User: The target is a DUF3168 domain-containing protein from Alphaproteobacteria.

Target sequence: MGKIERWIRQKLGSAVAAGSGEWAASPPSNFGQPIYKFADGSMTLTLSELGFSYDGPTPGIERRYDEVEALELAPLENIMRLRGDLNAPITIGVIIRGASVPVEMRWPLRVYSNVATVLDRIVRELA

Starting minibinder sequence: MSLVKFILYLTNRKTGEKSIKIVIIDMNLFPNVKESEYGELIQILANALALSEKRKGYDVEVEIRV

Folding the sequences together gives this model.
Amino acid sequence: MGKIERWIRQKLGSAVAAGSGEWAASPPSNFGQPIYKFADGSMTLTLSELGFSYDGPTPGIERRYDEVEALELAPLENIMRLRGDLNAPITIGVIIRGASVPVEMRWPLRVYSNVATVLDRIVRELA
Amino acid sequence: MSLVKFILYLTNRKTGEKSIKIVIIDMNLFPNVKESEYGELIQILANALALSEKRKGYDVEVEIRV
């Protein structure tokens, strides 16, 4: 089991147990073995061994972790503005290496709280 | 409870210098939050505060007091 998969399973176990996402069972494809998947009526997010995919209100993203220079996570002011609505969307920027314009994801705040720091560490330290 | 104290223990990654930053957030700002969601919101706020300091070049540990 690779370090990224171990990290994902370690950090998202309680979220999966609480019904926030599921362990993926689909066959390997673009980014190796899918590990974690979240889906609701607003978005789908899959974290795989080598990359992630997102489909939601903004244009879809499929990227290897090593293609991502950084994530632009929400500043505290943006989170406070949601007034504790855990279903309200929060925007995450994705800075792609060599690209001039970040792309965006929009996650429900509850998903953001469970997953954003997991993905951030993968991009910054594990990939 | 209405006031939550976030104590951020900062270590500058370049210099090793240690410092403390304290943030107090009034939970009355969130009048529609269910009691079952209260801890989740506090953790969201802690993570956002920590991340802001990490991006400035600090290692961060957060202590939460209610």
């Amino acid at each position: 089991m690779g370090k990224i998969e171990r990290w994902i399973r370690q950090k998202l176990g309680s979220a999966v147990a609480a019904g926030s996402g599921e362990w993926a069972a689909s066959p390997p494809s673009n980014f190796g073995q899918p590990i974690y998947k979240f889906a609701d009526g607003s978005m789908t997010l899959t974290l795989s061994e080598l990359g992630f995919s997102y489909d939601g209100p903004t244009p879809g993203i499929e990227r290897r972790y090593d293609e991502v220079e950084a994530l632009e996570l929400a500043p505290l002011e943006n989170i406070m503005r949601l007034r504790g609505d855990l279903n309200a969307p929060i925007t995450i920027g994705v800075i792609i290496r060599g690209a001039s314009v970040p792309v965006e994801m929009r996650w429900p705040l509850r998903v953001y709280s469970n997953v954003a720091t997991v993905l951030d560490r993968i991009v910054r330290e594990l990939a | 409870m209405s006031l939550v104290k976030f104590i951020l223990y900062l270590t500058n990654r370049k210099t090793g210098e240690k410092s403390i930053k304290i943030v107090i957030i009034d939970m009355n700002l969130f009048p529609n939050v269910k009691e079952s969601e209260y801890g989740e919101l506090i953790q969201i706020l802690a993570n956002a505060l920590a991340l802001s300091e990490k991006r400035k070049g600090y290692d961060v540990e957060v202590e939460i007091r209610v």

All structures and changes in binding here are predictions, not measurements. What does N12D+I20T do to the binder?

Model: It ranks about level with the starting design, which remains the template for further substitutions. Positions 12 and 20 lie in the binder's first and second strands, and neither keeps in contact with the target before or after.

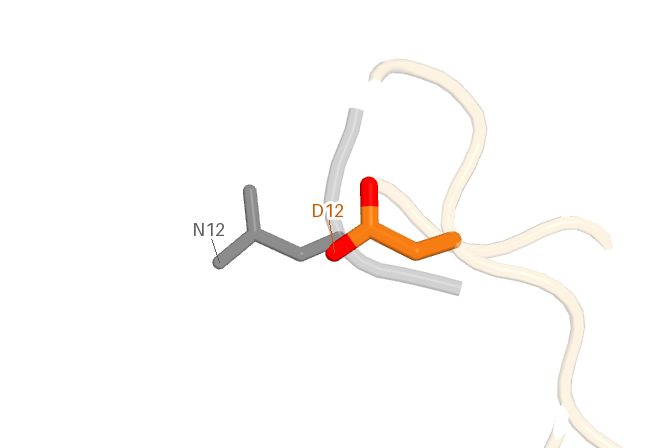
N12D, with no target residue near enough to draw; close-ups show old side chains in gray, new ones in orange and target residues in blue. Dashes in these pictures mark polar contacts in a single prediction; the description keeps to bonds found in a majority of the models.

User: What about E40W+N47Q?

Model: This variant ranks worse. In the binder's helix, E40 rests against target L86 and forms a salt bridge with target R110, while N47 grazes target S113 and T117. Tryptophan cannot supply that charge pair, a plausible cause, but the variant has no reliable pose to inspect.

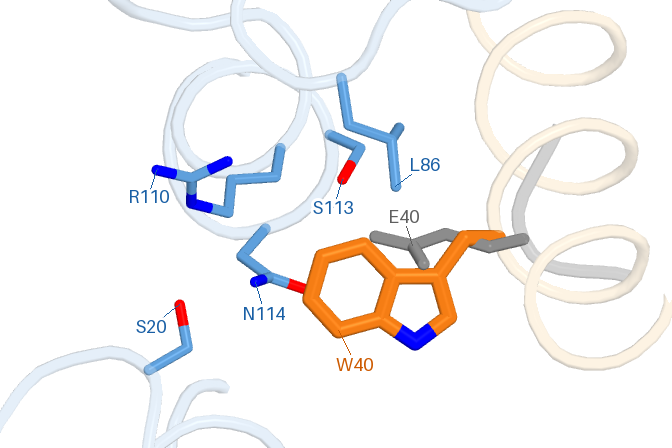
E40W with target S20, L86, R110, S113 and N114.

User: And E40K+A48E?

Model: It scores below the template, and its placement is uncertain. Lysine would put a positive charge beside target R110, and glutamate would bring a negative one near the hydrophobic target L76 and I79, which A48 only brushes. Either could be unfavorable.

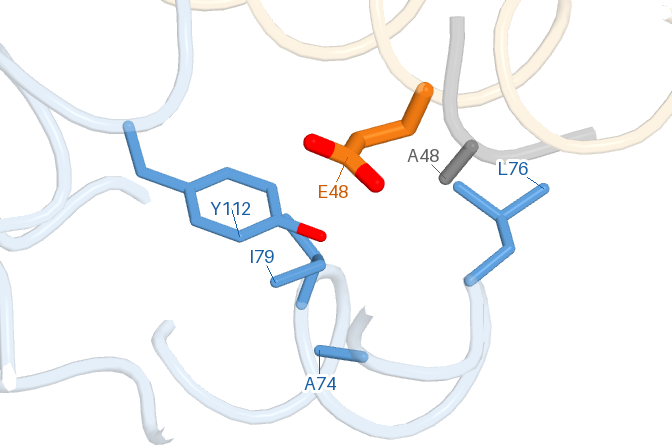
A48E with target A74, L76, I79 and Y112.

User: How does L29D+E40K fare?

Model: The pair is expected to hurt. Binder loop residue L29 lightly touches target M80 and R83, but the new contacts cannot be modelled dependably. Reversing the charge at binder position 40 is again a suspect.

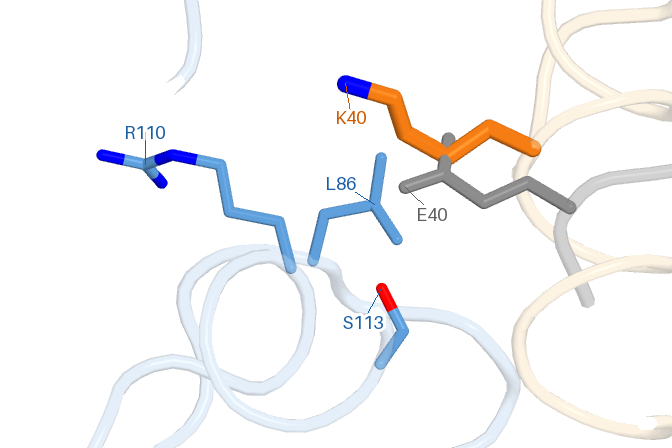
E40K with target L86, R110 and S113.

User: What happens with V33K+E40W?

Model: It ranks worse, with no convincing bound arrangement. It replaces both V33, a binder loop residue lying against target G84, and the acidic partner of target R110, so their effects cannot be separated.

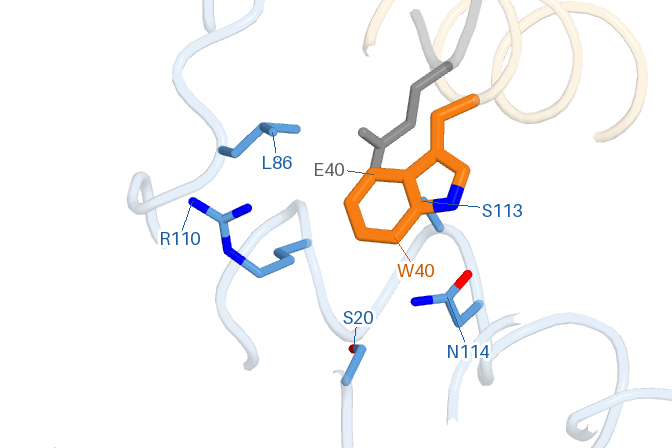
E40W near target L86, R110 and S113.

User: And E40D alone?

Model: This also scores below the template and leaves the pose unresolved. Aspartate keeps the charge but is one carbon shorter. That suggests the position needs glutamate's reach, as well as its charge, to pair with target R110 while lying against L86.

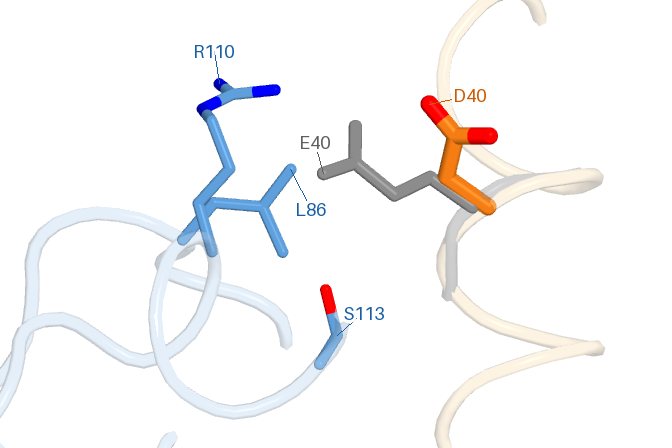
E40D laid onto the template's pose, with target L86, R110 and S113.

User: What does L3K do?

Model: The ranking hardly moves. Neither leucine nor lysine at this site in the binder's first strand makes a lasting contact with the target.

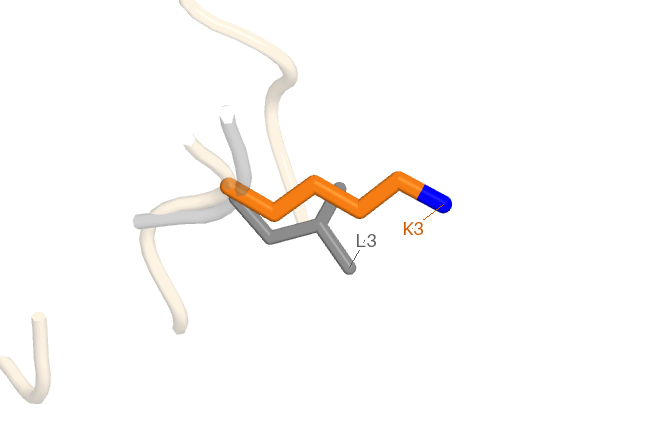
L3K, with no target residue within drawing range.

User: How about L45Y+L51F?

Model: It scores about the same, so the starting design is still the template. In the binder's helix, Y45 settles against target L76, I79 and M80, which L45 only skims, and F51 meets target L73 as leucine does. The added contact brings no net predicted gain.

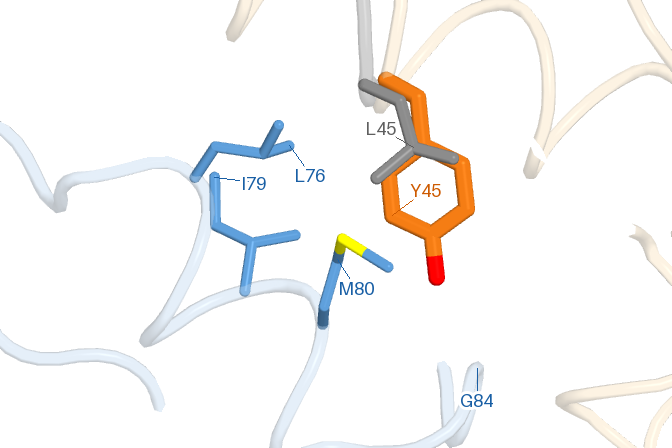
L45Y with target L76, I79, M80 and G84.

User: And N47D+A48Q?

Model: This variant ranks far better and becomes the template. Where A48 in the helix scarcely reaches target L76 and I79, Q48 lies against target I79 and Y112 and hydrogen-bonds to S113. Position 47 stays in light contact, shifting from target S113 and T117 to K11, S113 and N114.

Elsewhere, binder R13 gains a salt bridge with target E125, and binder L51 adds contacts with target A116 and T117, while binder I44 leaves target S113. Glutamine's length and neutral, polar tip may suit this partly hydrophobic patch, though the gain belongs to the pair.

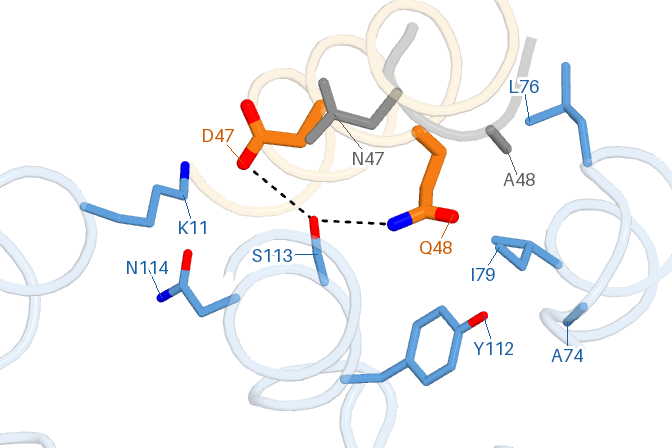
N47D+A48Q with target K11, I79, Y112, S113 and N114.

User: What comes of D47N+K54E?

Model: It scores far below the new template. N47 touches target S113 and hydrogen-bonds to its backbone, while helix position 54 goes from grazing target R124 to grazing T117 too. However, binder E37 loses its salt bridge with target R110, binder Q48 and L41 leave target Y112 and G84 respectively, and binder R13 approaches the like-charged target R121. These shifts may outweigh the new bond, but neither substitution can be blamed alone.

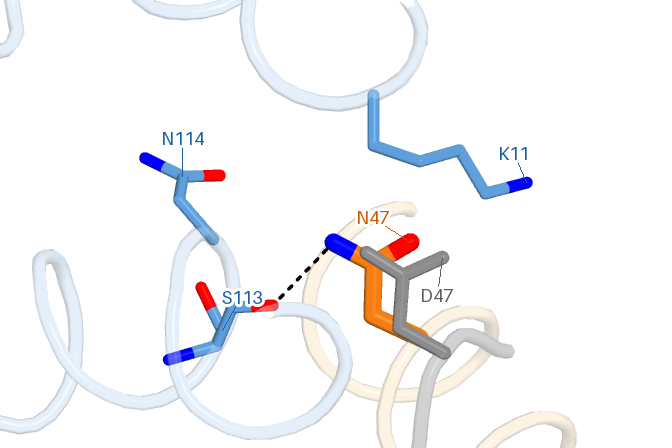
D47N with target K11, S113 and N114.

User: And D47E?

Model: It ranks worse, so D47 stays. The longer side chain forms a salt bridge with target K11, rests on target S113 and T117, and hydrogen-bonds to T117, whereas aspartate makes only glancing contact. These contacts do not explain the drop.

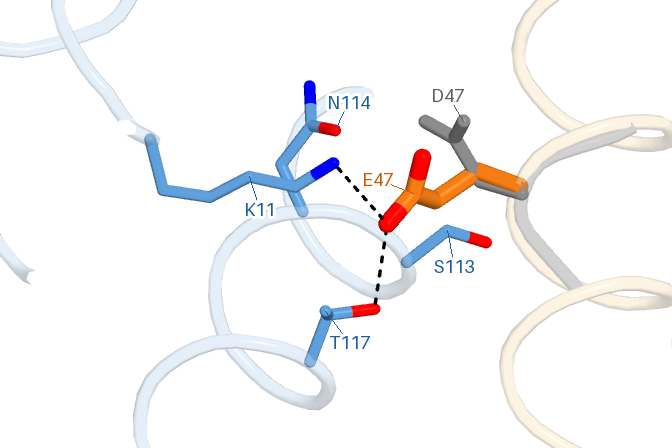
D47E with target K11, S113, N114 and T117.

User: What about R13K+S52E?

Model: The pair is expected to help and is carried forward. In a binder loop, K13 preserves arginine's salt bridge with target E125. In the helix, S52 has no stable partner, but E52 accepts a hydrogen bond from the backbone of target L76. Binder Q48 also shifts, trading target Y112 and S113 for contact with L76 and a bond to the A74 backbone, and binder L51 leaves target T117. The new backbone bonds could account for the gain, although neither substitution is tested alone.

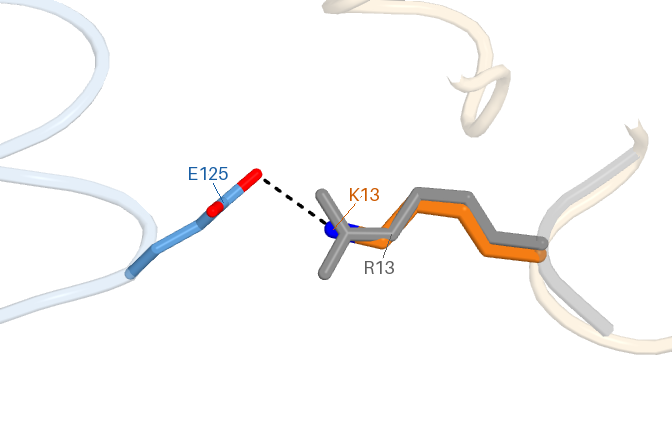
R13K with target E125.

User: How does N32L fare?

Model: It scores above the template and takes its place. N32 makes no persistent contact, whereas L32 lies against target R83 and D85 and forms a backbone-to-backbone hydrogen bond with R83. Its loop neighbor P31 also meets target R83, while binder I25 and L41 lose their packing against target M80 and G84 respectively. Leucine probably helps seat the two loops together by covering the nonpolar parts of those charged residues.

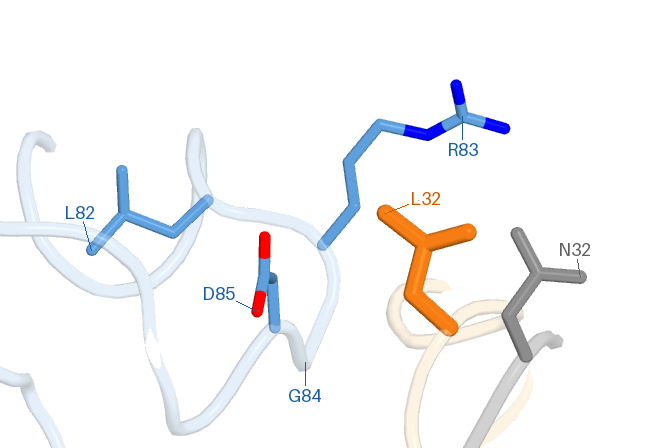
N32L with target L82, R83, G84 and D85.

User: And L51N+E52Y?

Model: This variant ranks worse. L51 spans target L73, A116 and D120, while N51 instead touches and hydrogen-bonds to target T117. Y52 bonds to the backbone of target A74 and L76 and leans on P75 and L76, and binder Q48 swings back to target Y112 and S113. Losing leucine's hydrophobic contact may cost more than the new bonds return, but tyrosine could also contribute.

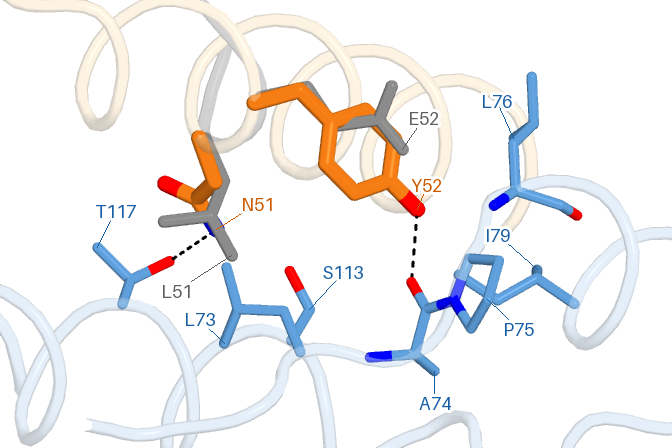
L51N+E52Y with target L73, A74, P75, L76 and T117.

User: What does L29V do?

Model: It makes little predicted difference and is not kept. Both side chains merely brush target M80 and R83 from the binder's loop.

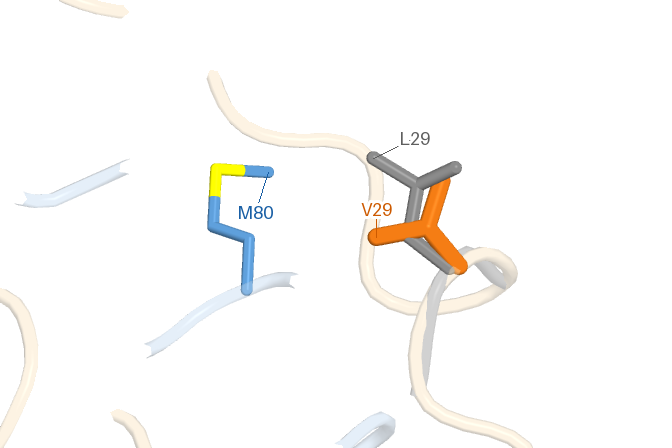
L29V with target M80.

User: How about L45Y by itself?

Model: It is expected to hurt a great deal. L45 skims target L76 and I79, while Y45 presses against target I79 and M80. Binder I25, L29 and L41 gain contacts, but binder F30 loses target M80 and G84, and binder P31 loses target R83. The ring may compete with that loop for space around M80. Since L45Y+L51F is neutral in the starting design, the cost seems to depend on the surrounding sequence.

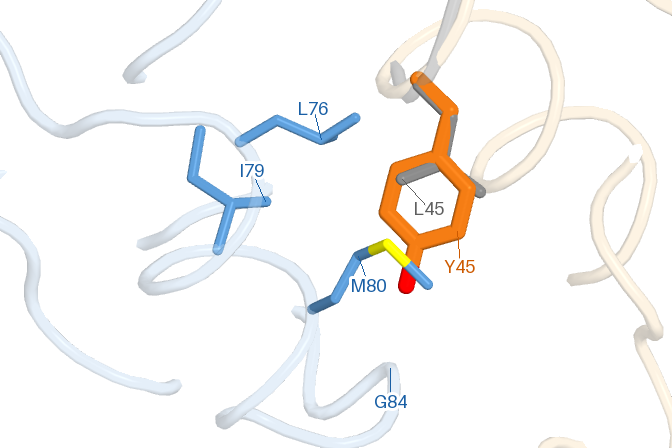
L45Y beside target L76, I79, M80 and G84.

User: And I44F+E52D?

Model: It ranks far worse and yields no trustworthy pose. In the template's helix, I44 sits against target L109, and E52 bonds to the backbone of target L76. Phenylalanine may be too bulky, aspartate too short, or both.

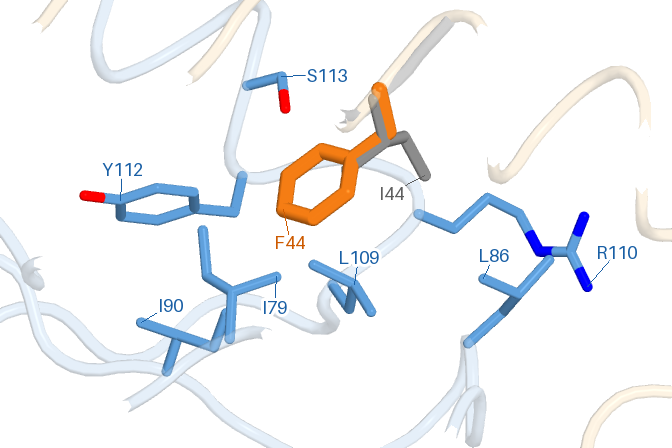
I44F laid onto the template's pose, with target I79, L86, L109 and Y112.

User: What happens with I25M?

Model: It scores level with the template, which is retained. In the binder's second strand, I25 grazes target M80, whereas M25 reaches target L76. Binder L41 also gains contact with target G84 and L86, without a clear predicted benefit.

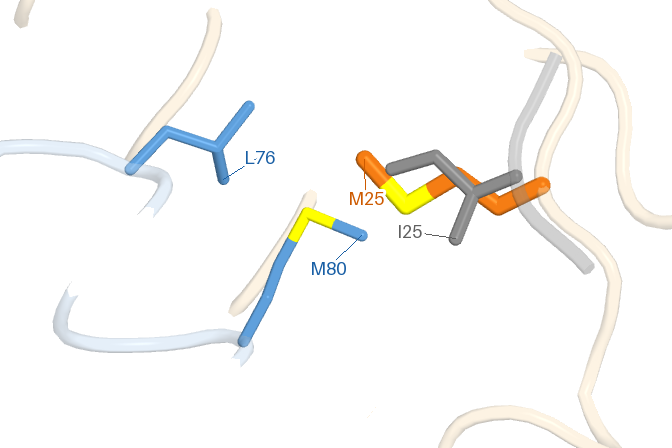
I25M with target L76 and M80.

User: Which design ranks best overall?

Model: The one carrying R13K+N32L+N47D+A48Q+S52E, which ranks far better than the start and has a confidently predicted interface.

Its sequence: MSLVKFILYLTNKKTGEKSIKIVIIDMNLFPLVKESEYGELIQILADQLALEEKRKGYDVEVEIRV

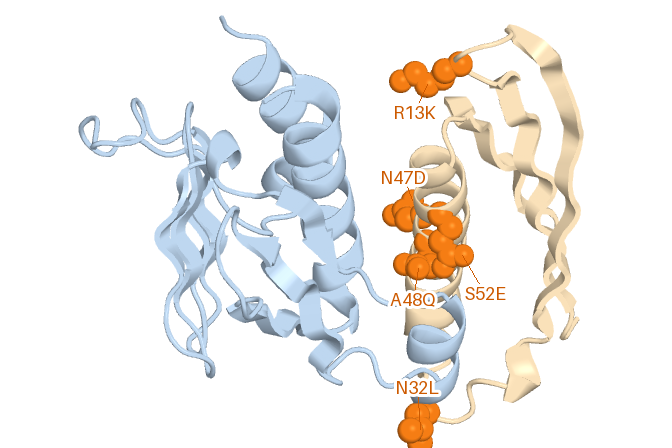
The whole final complex, with the target pale blue, the binder pale orange and side chains that differ from the start as orange spheres.

User: What does this target want from a binder?

Model: The predictions favor a helix that combines moderately sized hydrophobic residues with polar ones of suitable length. Binder E37 and E40 pair with target R110 and rest on L86, while binder I44 and L51 cover target L109, L73 and A116. Long polar side chains, Q48 and E52, reach the target backbone at A74 and L76, and aspartate is preferred to glutamate at binder position 47.

Positive binder residues K13 and R55 pair with target E125 and D120 respectively. A nonpolar binder loop, F30 through V33 with leucine at 32, lies over target M80 and R83 through D85.

The predictions argue against replacing E40, even with aspartate, and against tyrosine at 45 in the best design. They also disfavor F44, E48, N51, D52, Y52 and E54 in the binder, though each appears only alongside another substitution. Extra contacts alone do not ensure stronger predicted binding.